Client: The target is a putative pre-16S rRNA nuclease from the Microgenomates group: MLLGIDYGLRNIGLAVSEGDFATPIGTVKVKNVKEALTAVSQIVSKWDISKIVVGVSEGKSKASALAFGTKLKSMLTLPLDYIDETLSSHEARTLRTKNRLEKDKEHAQAAAVILQRWLDSRSEI

The starting antibody Fv, numbered sequentially along each chain, is: VH: EVQLVESGGGLVQPGGSLRLSCAASGFDFDLYTMHWVRQAPGKGLEWVAATYAAFNHTTYADSVKGRFTISADTSKNTAYLQMNSLRAEDTAVYYCAREKTPYSLELGYWGQGTLVTVSS VL: DIQMTQSPSSLSASVGDRVTITCRASQSIRELLAWYQQKPGKAPKLLIYSASSLQSGVPSRFSGSRSGTDFTLTISSLQPEDFATYYCQQYDNGHTFGQGTKVEIK

Co-folded model of the target and the binder:
Amino acid sequence: MLLGIDYGLRNIGLAVSEGDFATPIGTVKVKNVKEALTAVSQIVSKWDISKIVVGVSEGKSKASALAFGTKLKSMLTLPLDYIDETLSSHEARTLRTKNRLEKDKEHAQAAAVILQRWLDSRSEI
Amino acid sequence: EVQLVESGGGLVQPGGSLRLSCAASGFDFDLYTMHWVRQAPGKGLEWVAATYAAFNHTTYADSVKGRFTISADTSKNTAYLQMNSLRAEDTAVYYCAREKTPYSLELGYWGQGTLVTVSS
Amino acid sequence: DIQMTQSPSSLSASVGDRVTITCRASQSIRELLAWYQQKPGKAPKLLIYSASSLQSGVPSRFSGSRSGTDFTLTISSLQPEDFATYYCQQYDNGHTFGQGTKVEIK
Repeated sequence: MLLGIDYGLRNIGLAVSEGDFATPIGTVKVKNVKEALTAVSQIVSKWDISKIVVGVSEGKSKASALAFGTKLKSMLTLPLDYIDETLSSHEARTLRTKNRLEKDKEHAQAAAVILQRWLDSRSEI
Repeated sequence: EVQLVESGGGLVQPGGSLRLSCAASGFDFDLYTMHWVRQAPGKGLEWVAATYAAFNHTTYADSVKGRFTISADTSKNTAYLQMNSLRAEDTAVYYCAREKTPYSLELGYWGQGTLVTVSS
Repeated sequence: DIQMTQSPSSLSASVGDRVTITCRASQSIRELLAWYQQKPGKAPKLLIYSASSLQSGVPSRFSGSRSGTDFTLTISSLQPEDFATYYCQQYDNGHTFGQGTKVEIK
């Protein structure tokens, strides 16, 4: 099972895939990086995650997303890749606009877009 | 104000043991990874070990793995480096360091260091 | 393991000179690189993080840049207090320091 993460300082969006399609599974509110690491560690165990994908975007949030990914790699000893959210953020915004029926799932939907982009880019190698 | 104070350095024979302490203050100890970085006389910096006390997570440089143990006591805001089977090449100033923020990895705060000399 | 190749090992320059120090990573580390200054008998001090971000309280004559796996620390106008040894450090996977560059002022 693969895990996609939309990392934010206050909210963590989560999505999973068995190999072909990313499915959003929820959003976790967090107060700090310790809570974020705890939440992801619990999901990794519950869903038997074997690979993590973290979205990164340009700007101030890039550094914190990269540091979060490095902390996860060290703690969980799992493969971890990054996806450029600049395009993923536009796609997520477009999808959320079309599917504004569930506003409380925006971060989880962003995580699904992130994970789906990784899945699609892997097949083009 | 963030303060890191190392202690426990000294002269020890090869094969001996020594325990270093890093007393920390001015921050929530549980939110940060604490590091040990050493510097042999006239040489460059070498990362040694790290602990994220909140998760009982430890990592080590290959050069010290199996000989050194990093630990922490969060009730005392103190990190420790237990050094066993010491060798002459372990002679160095040992610095305690903390990452700049809980959201970063660069080492923003450093102690003054404590000298460990391993010599017959 | 990620190797950090730092150059030069030492240099001499006059006050007011532009000084450039380089580090090359053996593989991509993205921008996860810091620069430190260390004066004799003192602990290292963080100058630059994330390849190009200036640490608070560091003079603006210090700057960092990245081109692929090549990283540069620049001092635009060397001052007497900049006599020190400078280290790069990657923190993408584990922690690796360059071997250092000693800057001597003529």

Consultant: All the structures and binding effects here come from prediction, and none from experiment.

Client: What happens with heavy Leu31Tyr, light Leu32Val and light Tyr91His?

Consultant: Predicted affinity falls sharply. Originally, heavy Leu31 rests against the target's Lys34, light Leu32 against its Leu66, and light Tyr91 grazes its Thr70. The variant has no reliable placement, so its contacts are unknown and the starting design remains the reference.

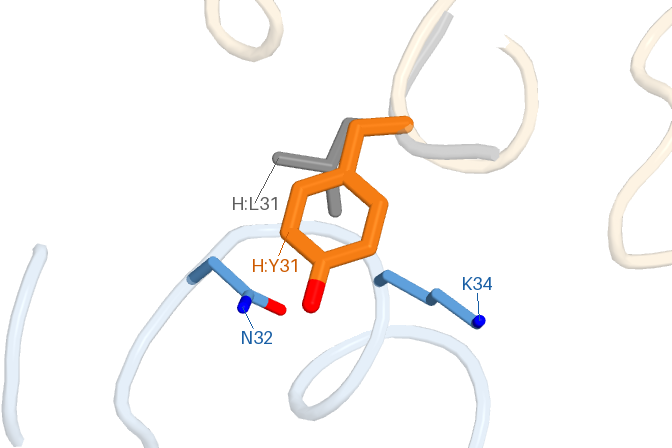
Heavy Leu31Tyr near Asn32 and Lys34, with the old side chain gray, the new one orange and target residues blue. Each close-up shows one of several predicted models, with close polar atoms joined by dashes; a bond that most other predictions lack is treated as absent in the text.

Client: And light Glu31Met with light Leu32Met?

Consultant: The pair brings a steep fall in predicted affinity and an uncertain binding position. In the reference, both residues touch the target's Leu66, and light Glu31 forms a salt bridge with its Lys62. Uncharged methionine cannot make that bridge, which may contribute.

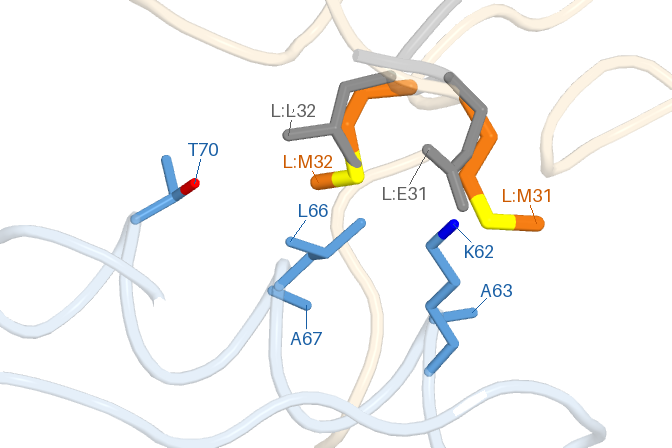
Light Glu31Met and Leu32Met near the target's Lys62 and Leu66.

Client: What about light Ser50Asn alone?

Consultant: Predicted affinity rises, making this the reference. The contacts don't explain why: asparagine, like serine, only brushes the target's Ala63, and heavy His57 loses a hydrogen bond to the backbone of the target's Ser74.

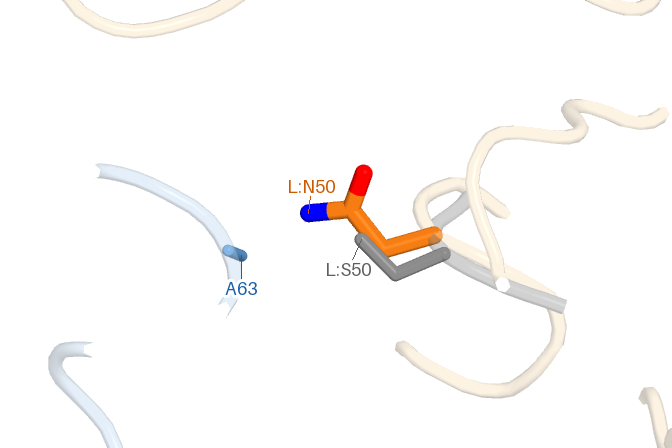
Light Ser50Asn beside the target's Ala63.

Client: How do heavy Tyr52Gln, heavy Tyr103Phe and light Leu32Ile fare?

Consultant: Predicted affinity falls a long way, and the complex is unresolved. In the reference, heavy Tyr52 covers the target's Leu37, heavy Tyr103 its Leu9, Asn32 and Val33, and light Leu32 its Leu66. Polar glutamine may suit a leucine neighbour poorly, though any of these substitutions could be responsible.

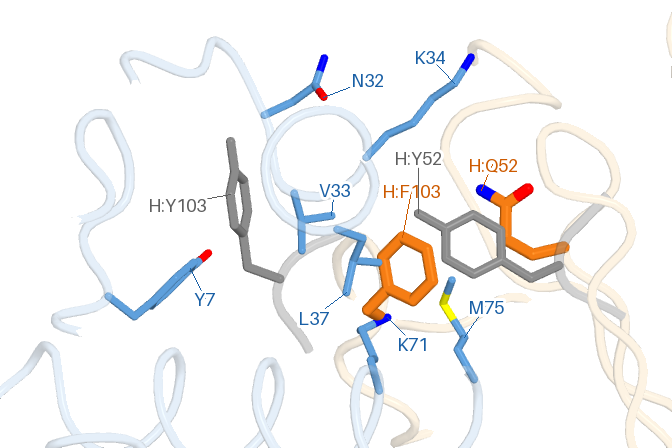
Heavy Tyr103Phe and Tyr52Gln overlaid on the earlier pose, near the target's Val33 and Leu37.

Client: Suppose we combine heavy Leu31Val, heavy Tyr52Ile and light Glu31Gln?

Consultant: Again predicted affinity falls heavily, without a dependable pose. Valine shortens the side chain touching the target's Lys34, and isoleucine removes the ring beside its Leu37. Glutamine keeps glutamate's shape but lacks the charge that pairs with the target's Lys62.

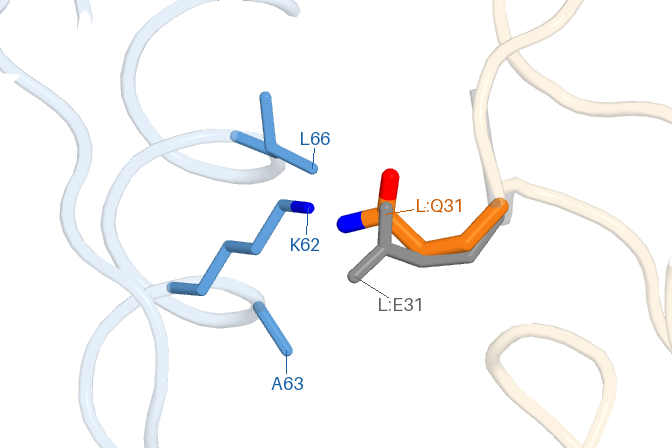
Light Glu31Gln superimposed on the earlier pose, near the target's Lys62 and Leu66.

Client: What comes of heavy Asp30Gln, Ala54Asp and His57Gln?

Consultant: A large fall in predicted affinity, with no trustworthy arrangement. In the reference, heavy Asp30 forms a salt bridge with the target's Lys34, which heavy Ala54 also touches. Heavy His57 hydrogen-bonds to the target's Ser74 and leans on its Met75. Offering that lysine an acid from another position apparently cannot rescue this combination.

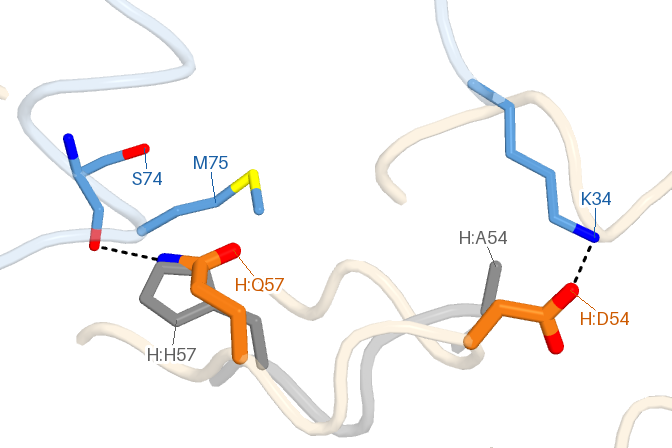
Heavy His57Gln and Ala54Asp with the target's Lys34, Ser74 and Met75.

Client: And heavy Leu31Val with light Glu31Tyr?

Consultant: Predicted affinity falls far below the reference, and the docking is doubtful. Valine again offers less reach toward the target's Lys34, while tyrosine puts a neutral ring where an acid met its Lys62. Either could matter.

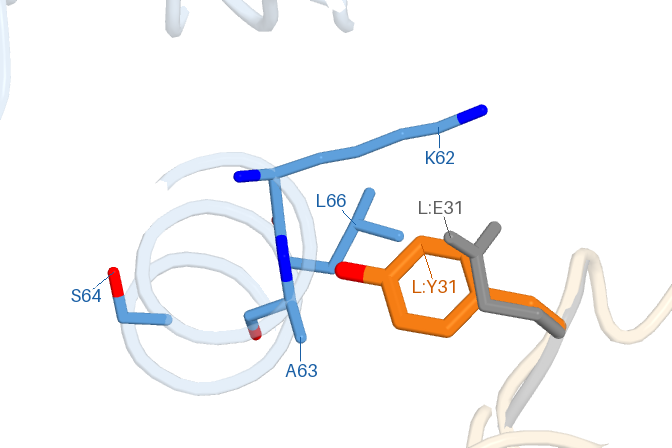
Light Glu31Tyr laid onto the earlier pose, near the target's Lys62 and Leu66.

Client: How about heavy Pro102Tyr, light Glu31Arg and light Asn50Gly?

Consultant: Together they make predicted affinity fall steeply, leaving no credible pose. In the reference, heavy Pro102's backbone hydrogen-bonds to the target's Lys71, and light Asn50 skims its Ala63. Arginine at light 31 would face the target's Lys62 with a like charge, so repulsion is plausible.

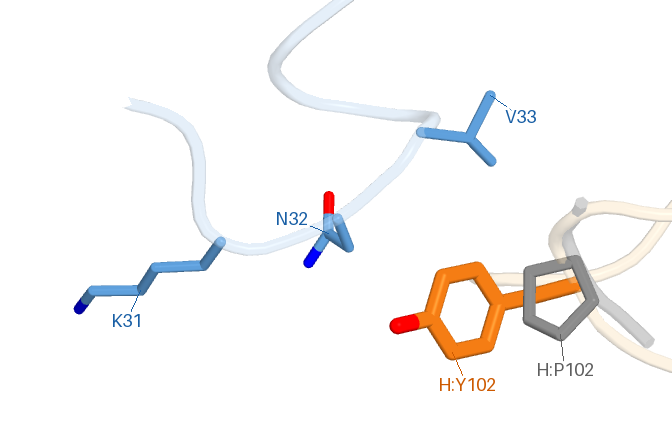
Heavy Pro102Tyr overlaid on the earlier pose, near the target's Lys31, Asn32 and Val33.

Client: What do heavy Tyr52Arg, heavy Tyr103Val and light Tyr91Asn do?

Consultant: Predicted affinity falls drastically, and the Fv cannot be placed with confidence. The heavy rings lying against the target's Leu37, Leu9 and Val33 are gone, as is the light one near its Thr70. Lost nonpolar surface may be the cost.

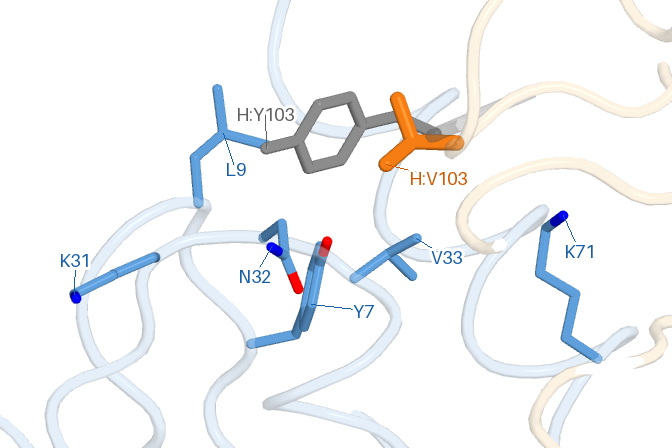
Heavy Tyr103Val superimposed on the earlier pose, near the target's Leu9, Asn32 and Val33.

Client: And heavy Phe55Met with light Asp92Asn?

Consultant: The fall in predicted affinity is large. Heavy Phe55 spans the target's Lys34, Leu37, Thr38 and Met75, whereas methionine keeps only Met75. That lysine also loses heavy Leu31 but gains heavy Tyr52. Light 92 goes from grazing the target's Thr70 to a backbone hydrogen bond with it, but gives up its charge near the target's Lys73. Either altered packing or lost charge could explain the result.

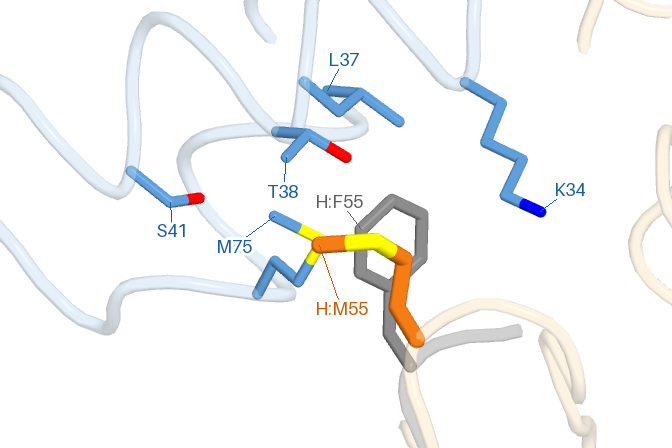
Heavy Phe55Met among the target's Lys34, Leu37, Thr38 and Met75.

Client: What about heavy Tyr52Phe with heavy Pro102Glu?

Consultant: Predicted affinity rises, and this becomes the reference. Phenylalanine stays against the target's Leu37, suggesting the hydroxyl is dispensable. Glutamate retains proline's backbone bond to the target's Lys71, settles against its Asn32 and Val33, and hydrogen-bonds to that valine's backbone. Those additions are a likely reason, though neither substitution is tested alone.

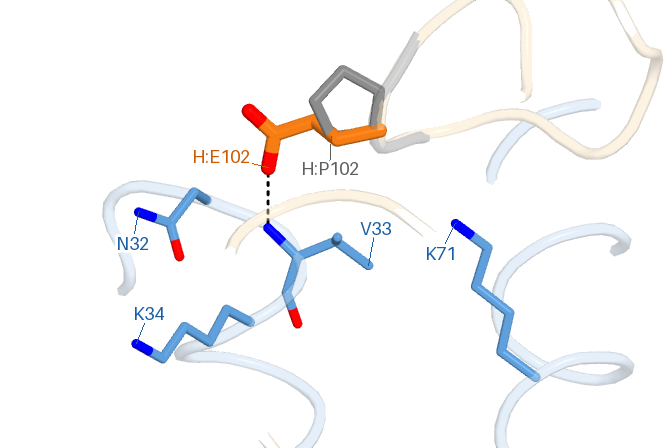
Heavy Pro102Glu with the target's Asn32, Val33 and Lys71.

Client: How does a variant with heavy Phe55Trp, heavy His57Glu and light Leu32Gly compare?

Consultant: Its predicted affinity falls sharply, and its position is uncertain. Tryptophan may crowd the space by the target's Leu37 and Thr38. Glutamate replaces the histidine engaging its Ser74 and Met75, and glycine leaves no side chain to cover its Leu66.

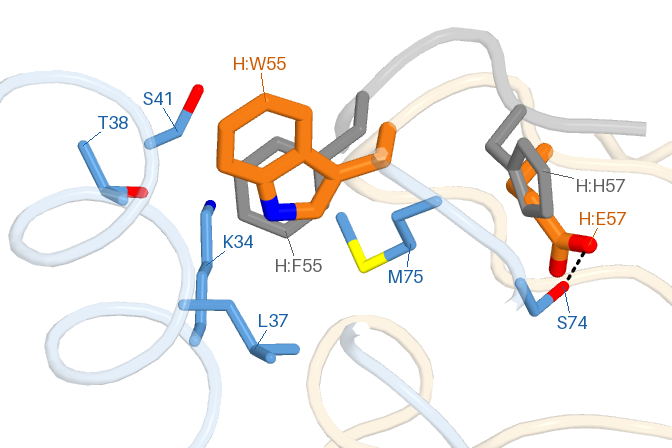
Heavy Phe55Trp and His57Glu near the target's Leu37, Thr38, Ser74 and Met75.

Client: And heavy Leu31His with light Asn50Gln?

Consultant: Predicted affinity falls, though less drastically. The longer glutamine now rests on the target's Ala63. However, histidine only skims its Asn32, Val33 and Lys34, where leucine sat firmly against the lysine, and heavy Glu102 slips off the target's Asn32. Looser packing there may outweigh the gain.

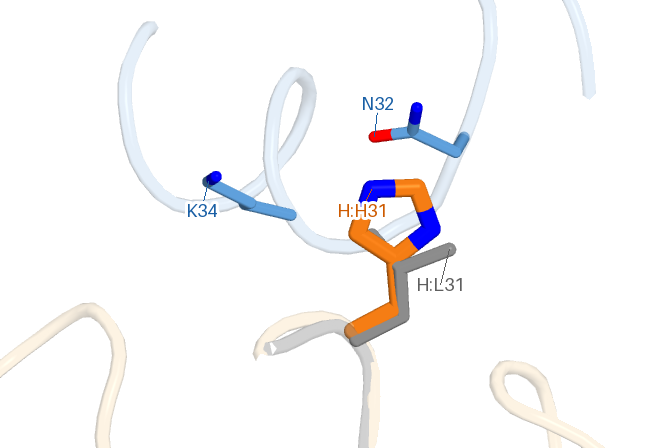
Heavy Leu31His beside the target's Asn32 and Lys34.

Client: What follows from heavy Ala54Ser, heavy Phe55Leu and light Arg30Leu?

Consultant: A rise in predicted affinity, so these carry into a new reference. Serine stays against the target's Lys34, which heavy Phe52 now also reaches. Heavy Leu55 keeps that lysine and the target's Leu37 but releases its Thr38 and Met75. Light Leu30 keeps the target's Tyr82 and leaves its Leu66.

Also lost are heavy Asp30's salt bridge, heavy Tyr103's contact with the target's Asn32, and light Asp92's backbone bond to its Thr70. Contacts alone therefore don't explain the gain, although removing arginine beside a lysine-rich surface might help.

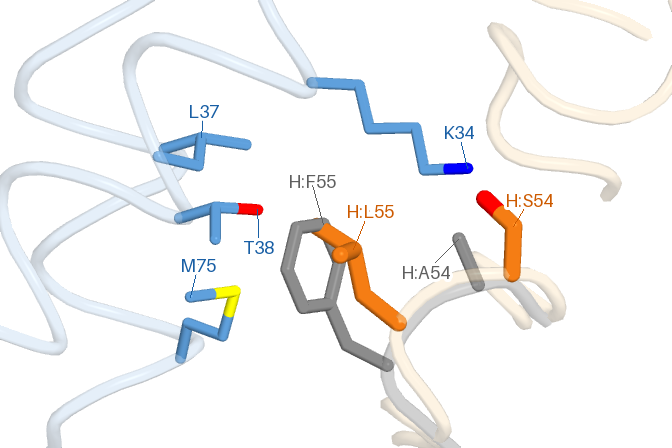
Heavy Phe55Leu and Ala54Ser near the target's Lys34 and Leu37.

Client: And heavy Thr59Arg with heavy Ser104Lys?

Consultant: Predicted affinity falls markedly. Arginine hydrogen-bonds to the backbone of the target's Ser74, which threonine only brushed. But heavy 104 loses its backbone bond to the target's Lys71, merely grazing that residue and Ala67, and heavy Glu102 loses its bond to the target's Val33 backbone. A bulky positive side chain beside a lysine may unsettle the loop.

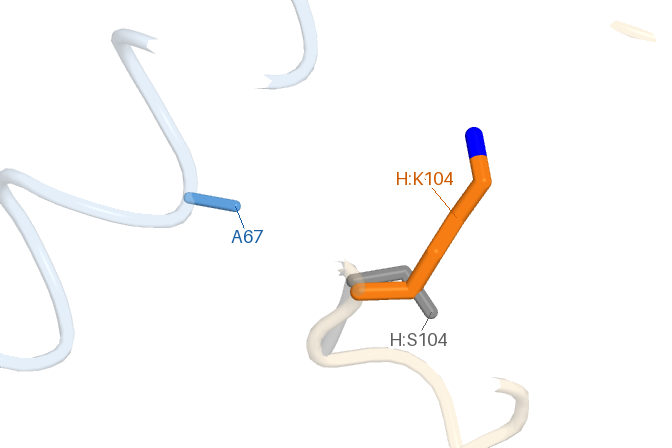
Heavy Ser104Lys near the target's Ala67.

Client: Which design is best overall?

Consultant: The one carrying heavy Tyr52Phe, Ala54Ser, Phe55Leu and Pro102Glu with light Arg30Leu and Ser50Asn. Its predicted affinity is far above the start's, and its modelled interface is confident: VH: EVQLVESGGGLVQPGGSLRLSCAASGFDFDLYTMHWVRQAPGKGLEWVAATFASLNHTTYADSVKGRFTISADTSKNTAYLQMNSLRAEDTAVYYCAREKTEYSLELGYWGQGTLVTVSS VL: DIQMTQSPSSLSASVGDRVTITCRASQSILELLAWYQQKPGKAPKLLIYNASSLQSGVPSRFSGSRSGTDFTLTISSLQPEDFATYYCQQYDNGHTFGQGTKVEIK

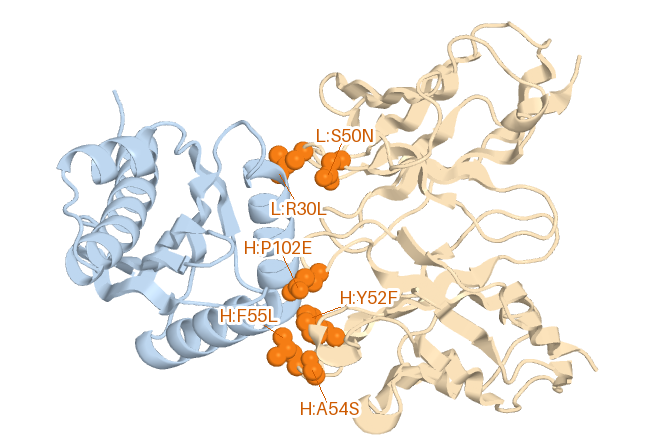
The whole final complex, with the target pale blue, the binder pale orange and side chains differing from the start as orange spheres.

Client: So what does this target want from a binder?

Consultant: The predictions favor acids facing its lysines: light Glu31 at Lys62, light Asp92 at Lys73 and heavy Glu99 at Lys71. The target's Lys34 can instead be served by packing from heavy Leu31, Phe52, Ser54 and Leu55.

They also favor nonpolar cover: an aromatic ring at heavy 52 and leucine or phenylalanine at heavy 55 for the target's Leu37, heavy Tyr103 for its Leu9 and Val33, heavy Leu105 along its Ala67, Thr70 and Lys71, and light Leu32 and Leu30 for its Leu66 and Tyr82, respectively. Heavy His57 supplies a hydrogen bond to the target's Ser74, while heavy Glu102 and Ser104 hold its Lys71 through their backbones.

The predictions argue against removing the light-chain acids, adding positive charge near the lysines, or replacing heavy Leu31, heavy Tyr103 or light Leu32. Those warnings come from combined substitutions, so each individual position remains uncertain.